Antibody Fv design against a Slackia ribonuclease P protein

The target was the protein component of ribonuclease P from Slackia, or possibly one domain of it. The site consisted of helices and adjoining loops, with acidic side chains lying among hydrophobic ones. All structures and effects on binding described here were a prediction model's presumably reasonable guesses, and none was measured.

Target sequence: MKSTVKSAAEMSLFFSQGKRINTRYITLLVLNHTQHDHSGRVAVIAGKKIGGAVVRNAAKRRLRAVIHDIGGPWNGVDVAFMAKPLLLNAPYDKVVDACFHALEGHEFFDSASR

Starting Fv: VH: QVQLQESGPGLVKPSETLSLTCTVSGFTMIIYQLHWVRQAPGKGLEWLGVIYAGGRTFYNTPFTSRLTISVDTSKNQFSLKLSSVTAADTAVYYCARRYSYGLSHWGQGTLVTVSS VL: EIVLTQSPDFQSVTPKEKVTITCRASQSVDIDLHWYQQKPDQSPKLLIKHASELLSGIPSRFSGSGSGTDFTLTINSLEAEDAATYYCQQSDSRPWTFGQGTKLEIK

This is the structural model for those sequences.
């Protein structure tokens, strides 16, 4: 089951209030909810720095695959995944590892099982 | 507490399918990479493959035609099937969970002997 | 496939000695190199991740270093319980591979 953030207002909230986590390939913006029973959502972002529309859509498809492989979306949190130019030619497994590692220490993540 | 435990037949006949189950507890299975590793008696560790949180798999090259890794989240289990086994497949089989880049949590291992 | 070659294959050591084990990768694995300890009839135990980061609960006499192709595991003052086989493992690229192992025995 996946939830996707779609409105311009919701996207603006990520940039104004989200906790920023940078990796080599992407930037994560994390918004915590106050209640863990709220379903989480994910957004994928590919800005003009990435390239034309075809390239940006390819980056978004790659990010959706990565999110799926790391188990998103996650209850109680909204996460935006913003592509950096290095994502375009990065080894897929390196992107997965970077994203997962960036999230492992976050308090919404399965901390009891660490 | 994080726990993984292998189970399955300890003896498999040549040409048959080796089938093992790893039962997990203490963590949310669907958010972790889950791996199988084996070790032939007196030999080193051999990585077999991984299943990702979303169900995608990757297998070590010699096993791509014979190995299937799958998950059953309703039972907190993931499994290994290795078809057309020979004596060379005799080994201790381990399931393991990846955390923080490494295989941080391992089952105790189960010996599978391939013999007539 | 990335081949990891450990040295030595086997070493008989005296307690309190400094022990050095090396792992050489056939191509760069950056710092995606991890060390495991395996005692007889036990599962492998992750000691060090990312070349040099000790896991919680691992004694400080263990240390790791290196990047790229050359990596070292050091035991600064060997204790009897350190008798085991040690493996390096790379997660830089699929398939994941392990070194052939280095067996340490107590004299």
């Amino acid at each position: 089951m996946k939830s996707t953030v779609k409105s311009a207002a919701e996207m603006s909230l990520f940039f104004s209030q989200g906790k920023r986590i940078n990796t080599r390939y992407i930037t994560l913006l994390v918004l915590n909810h106050t209640q863990h029973d709220h379903s989480g959502r994910v957004a994928v972002i590919a800005g003009k720095k990435i390239g034309g529309a075809v390239v940006r859509n390819a980056a978004k498809r790659r990010l959706r695959a990565v999110i799926h492989d790391i188990g998103g979306p996650w209850n109680g949190v909204d996460v935006a995944f913003m592509a950096k130019p290095l994502l375009l030619n990065a080894p897929y497994d390196k992107v997965v590892d970077a994203c997962f590692h960036a999230l492992e220490g976050h308090e919404f993540f399965d901390s009891a099982s660490r | 507490q994080v726990q993984l435990q292998e189970s399955g037949p300890g003896l498999v006949k040549p040409s048959e399918t080796l089938s093992l189950t790893c039962t997990v507890s203490g963590f949310t299975m669907i958010i972790y990479q889950l791996h199988w590793v084996r070790q032939a008696p007196g030999k080193g560790l051999e990585w077999l493959g991984v299943i990702y949180a979303g169900g995608r798999t990757f297998y070590n090259t010699p096993f791509t035609s014979r190995l299937t890794i799958s998950v059953d989240t309703s039972k907190n289990q993931f499994s290994l099937k290795l078809s057309s086994v020979t004596a060379a497949d005799t080994a201790v089989y381990y399931c393991a969970r990846r955390y923080s880049y490494g295989l941080s949590h391992w089952g105790q291992g189960t010996l599978v002997t391939v013999s007539s | 496939e990335i081949v990891l070659t450990q040295s030595p294959d086997f070493q008989s050591v005296t307690p309190k000695e400094k022990v050095t084990i090396t792992c050489r990768a056939s191509q760069s694995v950056d710092i995606d190199l991890h060390w495991y300890q395996q005692k007889p009839d036990q599962s492998p135990k992750l000691l060090i991740k990312h070349a040099s980061e000790l896991l919680s609960g691992i004694p400080s006499r263990f240390s790791g270093s290196g990047s790229g192709t050359d990596f070292t595991l050091t035991i600064n003052s060997l204790e009897a319980e350190d008798a085991a086989t040690y493996y390096c493992q790379q997660s830089d690229s699929r398939p994941w591979t392990f070194g052939q192992g280095t067996k340490l025995e107590i004299k």

HC and LC mark the binder's heavy and light chains. Numbering is sequential along each chain shown.

Trial 1 made HC R56->E and gave a large predicted loss. The arginine, in CDR-H2, had formed a salt bridge with target D69 and rested against target Y92. With glutamate, the model could not place the binder reliably. The likely reason was that charge reversal turned attraction to that aspartate into repulsion.

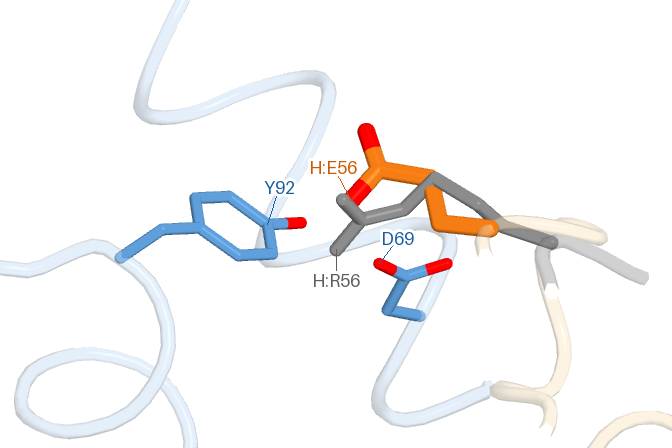
HC R56->E near target D69 and Y92, with the old side chain gray, the new one orange and target residues blue. These views use one predicted model apiece and draw its polar contacts as dashes; the text goes by what most predictions agree on, which may be fewer bonds.

In trial 2, HC G54->Y/R56->L/R98->Y badly underperformed the starting design in silico. HC G54 had shared a backbone hydrogen bond with target H68, while HC R56 and R98 had paired with target D69 and D97, respectively. No dependable pose emerged. Removing positive charges or crowding the glycine position could each have been responsible.

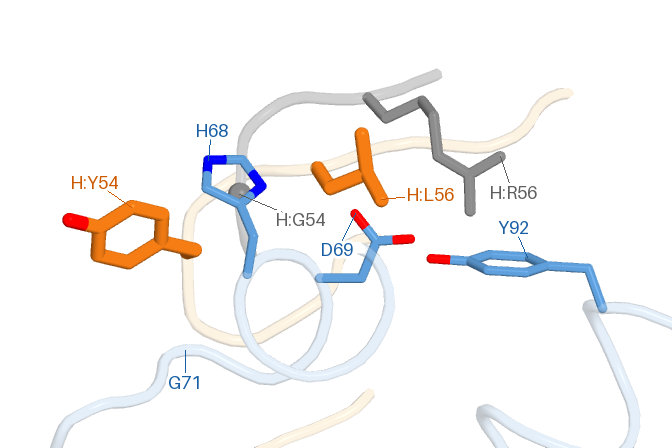
HC G54->Y/R56->L with target H68, D69, G71 and Y92.

Trial 3 combined HC Y32->H/R97->T with LC D30->L, and the variant was far less likely to bind, by the model. HC R97, in CDR-H3, had hydrogen-bonded to target S113, whereas the other residues had only grazed the target. The new complex was too uncertain to show which change mattered, and the starting design remained the current lead.

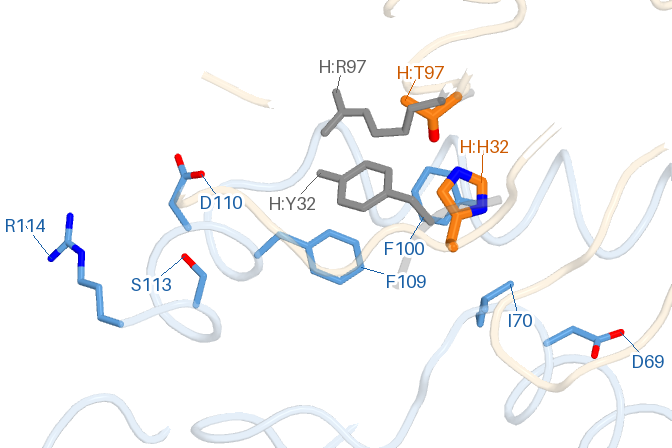
HC Y32->H/R97->T with target residues including F100, F109 and S113.

Trial 4, HC F58->T/R98->K/Y101->V, was predicted to be deleterious. The lysine kept the salt bridge to target D97, the valine still lay against target H101, and the threonine gave up only a marginal contact with target D93. Smaller side chains may have covered less surface, but the contacts did not clearly explain the result.

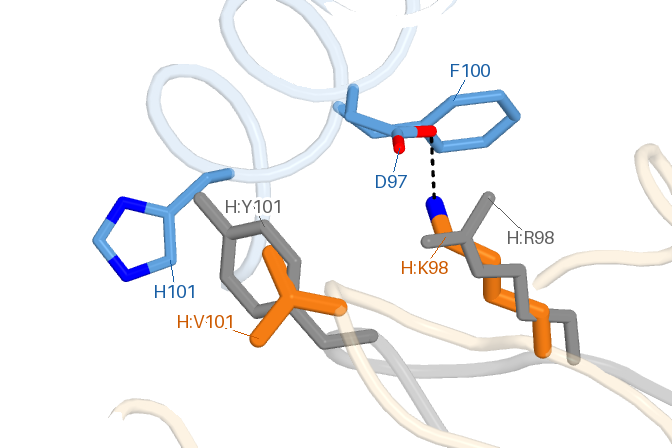
HC R98->K/Y101->V with target D97, F100 and H101.

HC Y99->E, in trial 5, was predicted to be neutral and was not kept. A CDR-H3 tyrosine lying on target E104 became a negative charge close to target D110. A new salt bridge from LC D30 to target K94 may have helped offset the repulsion.

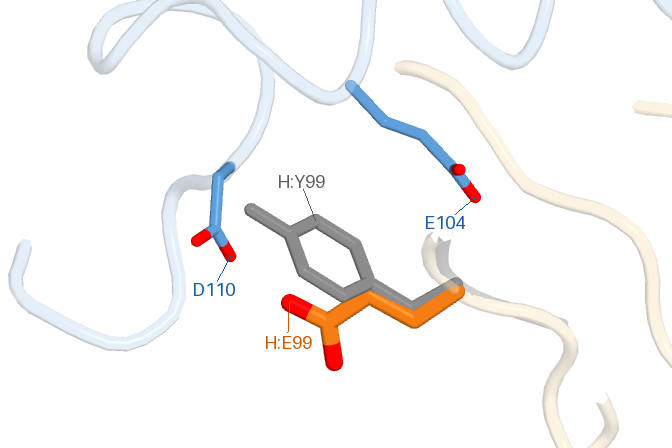
HC Y99->E with target E104 and D110, the old binder laid onto the new pose.

Trial 6 tested HC I30->T, which gave a predicted gain and became the current lead. This CDR-H1 position only brushed target G71 before and after, so its own contacts offered no explanation. Elsewhere, HC Y99 gained hydrogen bonds to target R114 and the backbone of target E104, suggesting an indirect effect.

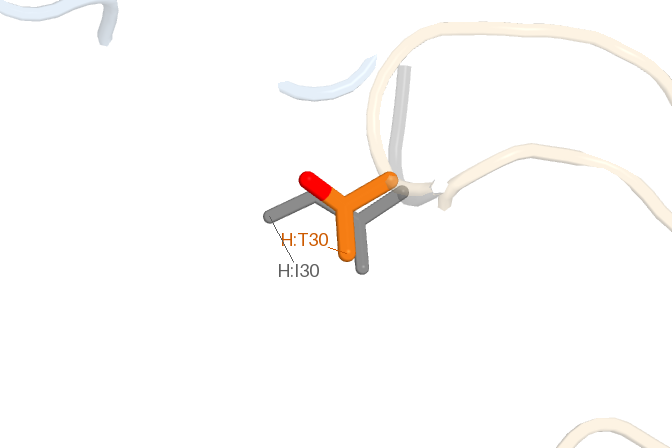
HC I30->T, with no target residue close enough to be drawn.

In trial 7, HC I31->F/Y32->F outperformed the current lead in silico, and both changes were carried forward. HC I31 had touched target F109 and D110. In a shifted pose, HC F31 nestled among target W74, F100, L103, E104 and F109. HC F32, lacking the hydroxyl, lost the tyrosine's hydrogen bonds to target D110 and S113 and only skimmed target F100. The HC T30 backbone also gained a hydrogen bond to target W74. Seating a ring in a largely hydrophobic patch plausibly outweighed the lost bonds, although neither change was tested alone.

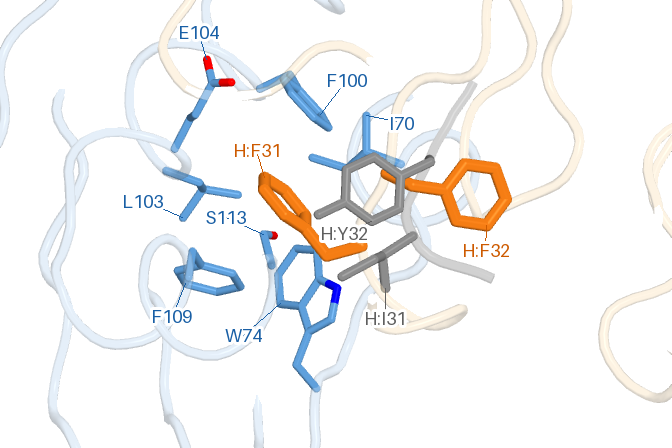
HC I31->F/Y32->F with target residues including W74, F100, L103 and F109.

Trial 8 introduced HC T30->Y/A53->P/F58->K, for a predicted loss. The proline added packing against target I70 and F100. However, HC position 30 lost its bond to target W74, and the lysine did not reproduce the packing of HC F58 on target D93 and V96. HC F31 also drew away from target F100, L103 and E104, so the combination may have unseated that ring.

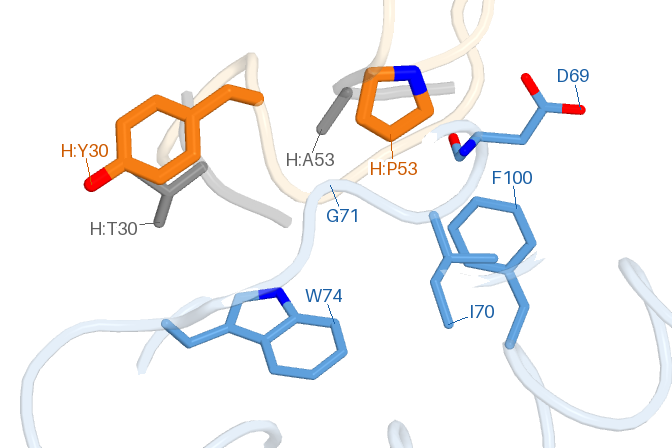
HC T30->Y/A53->P with target D69, I70, G71, W74 and F100.

HC F31->W/R97->Q, in trial 9, was predicted to be strongly deleterious. Tryptophan reached the same target residues as phenylalanine, and glutamine lost only a glancing contact with target S113, so the contacts did not account for so large an effect. The bigger ring may have fitted poorly, or the arginine's charge may have mattered near this acidic surface.

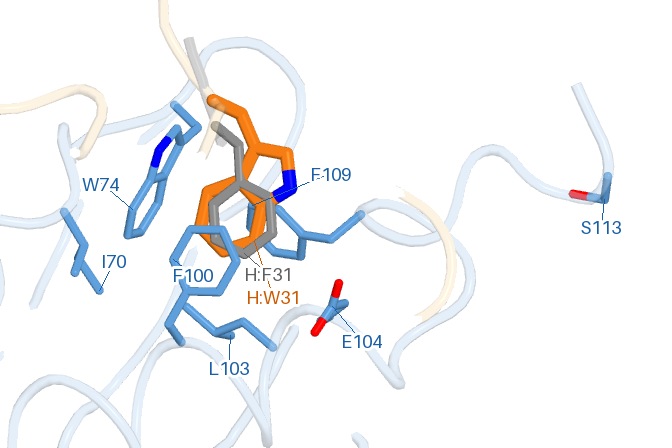
HC F31->W with target residues including W74, F100, L103 and F109.

Trial 10, HC A53->S, left predicted binding about the same and was not adopted. The alanine had sat loosely by target D69, I70 and G71, and serine added a hydrogen bond to the target I70 backbone. Losses elsewhere, including the bond from LC S93 to target K94, may have cancelled any benefit.

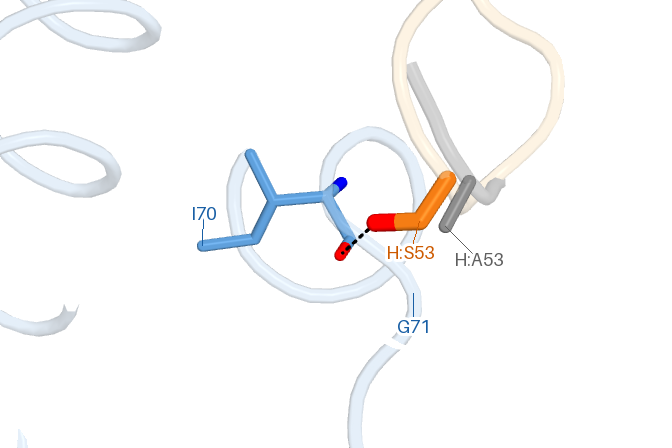
HC A53->S with target I70 and G71.

Trial 11 joined HC A53->S/S104->A with LC R94->Y, giving a design that was more likely to bind, by the model. It became the current lead. HC S53 again bonded to the target I70 backbone, while HC position 104 made no lasting contact in either form. LC position 94, in CDR-L3, traded a salt bridge with target D97 for packing against target D93. Since the serine alone had been neutral, the gain probably required at least one of the other changes.

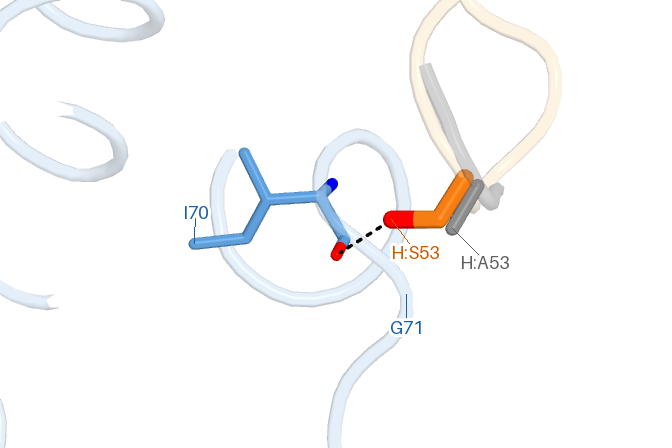
HC A53->S beside target I70 and G71.

In trial 12, HC Q33->R/R98->D underperformed in silico. HC R33 replaced a hydrogen bond to target D97 with a salt bridge and stayed against target F100. HC R98 had bridged target D97 and E104, whereas aspartate put a like charge beside that glutamate. This repulsion seemed the likelier cause.

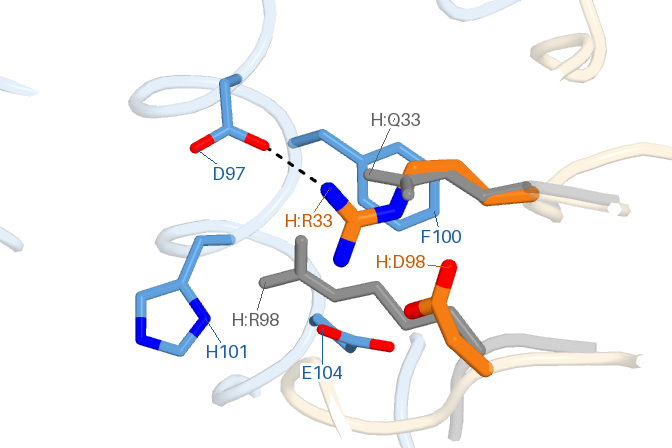
HC Q33->R/R98->D with target D97, F100, H101 and E104.

Trial 13 made HC T28->S/R98->H, which was level with the current lead in silico and was set aside. HC position 28 stayed at the fringe of the interface. Histidine gave up the arginine's salt bridges but lay against target F100 and H101 and hydrogen-bonded to the latter. Other contacts could apparently stand in for charge pairing here.

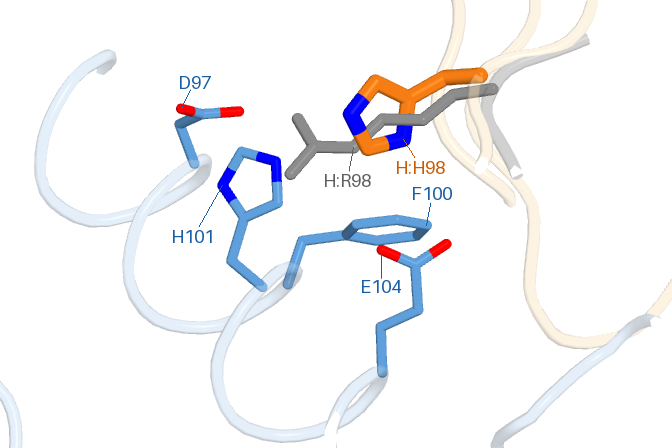
HC R98->H with target D97, F100, H101 and E104.

HC G26->K/T30->V, in trial 14, brought neither a predicted gain nor a loss, so the current lead stood. The glycine had grazed target S113, and lysine found no steady partner. Valine remained near target W74 without the backbone hydrogen bond. It resembles threonine in shape, which suggested that small size mattered more than a hydroxyl at HC position 30.

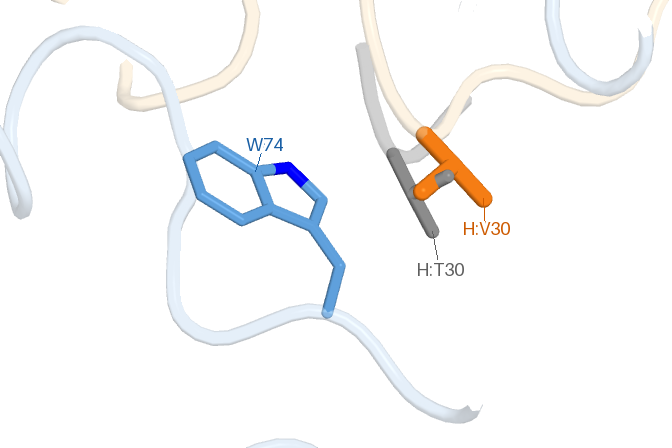
HC T30->V with target W74.

Trial 15, HC T28->S/Q33->R/F58->L, was predicted to be neutral and was not kept. The serine remained peripheral. Where glutamine had hydrogen-bonded to target D97, arginine formed salt bridges with target D97 and E104, while leucine lost the phenylalanine's contacts with target D93 and V96. These effects may have balanced out. The tolerance of HC R33 here also pointed toward the aspartate as the problem in trial 12.

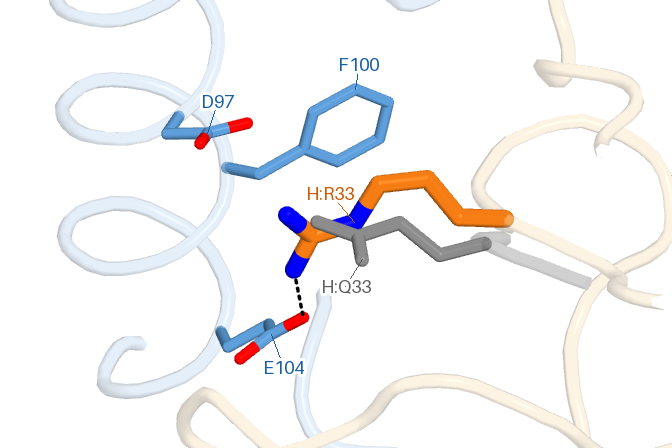
HC Q33->R with target D97, F100 and E104.

The best design came from trial 11 and carried HC I30->T/I31->F/Y32->F/A53->S/S104->A with LC R94->Y. It showed a large predicted gain over the start, and its interface was modelled with confidence.

Final Fv: VH: QVQLQESGPGLVKPSETLSLTCTVSGFTMTFFQLHWVRQAPGKGLEWLGVIYSGGRTFYNTPFTSRLTISVDTSKNQFSLKLSSVTAADTAVYYCARRYSYGLAHWGQGTLVTVSS VL: EIVLTQSPDFQSVTPKEKVTITCRASQSVDIDLHWYQQKPDQSPKLLIKHASELLSGIPSRFSGSGSGTDFTLTINSLEAEDAATYYCQQSDSYPWTFGQGTKLEIK

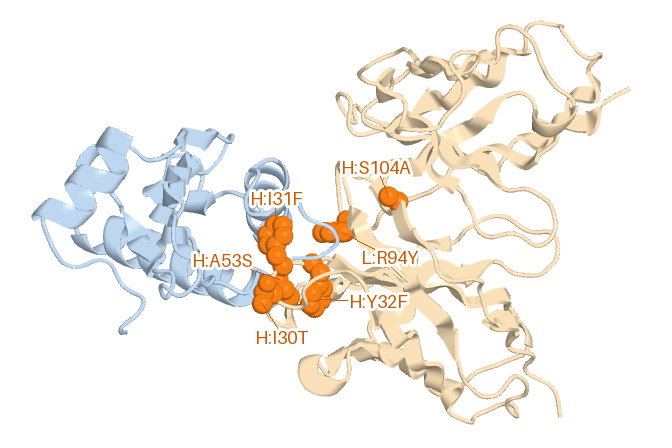
The whole final complex, with the target pale blue, the binder pale orange and side chains that differ from the start as orange spheres.

Overall, the predictions favored aromatic packing flanked by partners for the target's acidic residues. HC F31 occupied the patch around target W74, F100, L103 and F109. HC Y52 and F58 covered target V96, HC Y101 met target H101 and E104, and LC Y94 lay against target D93. Among charged positions, HC R56 paired with target D69, HC R98 with target D97 and E104, and LC D92 with target K94. A small residue such as threonine or valine suited HC position 30, and histidine appeared acceptable at HC position 98.

The predictions argued against acidic side chains at HC position 56 and probably 98. They also gave reason to avoid replacing HC R97, enlarging HC F31 or shrinking HC Y101, although those changes were only tested alongside others.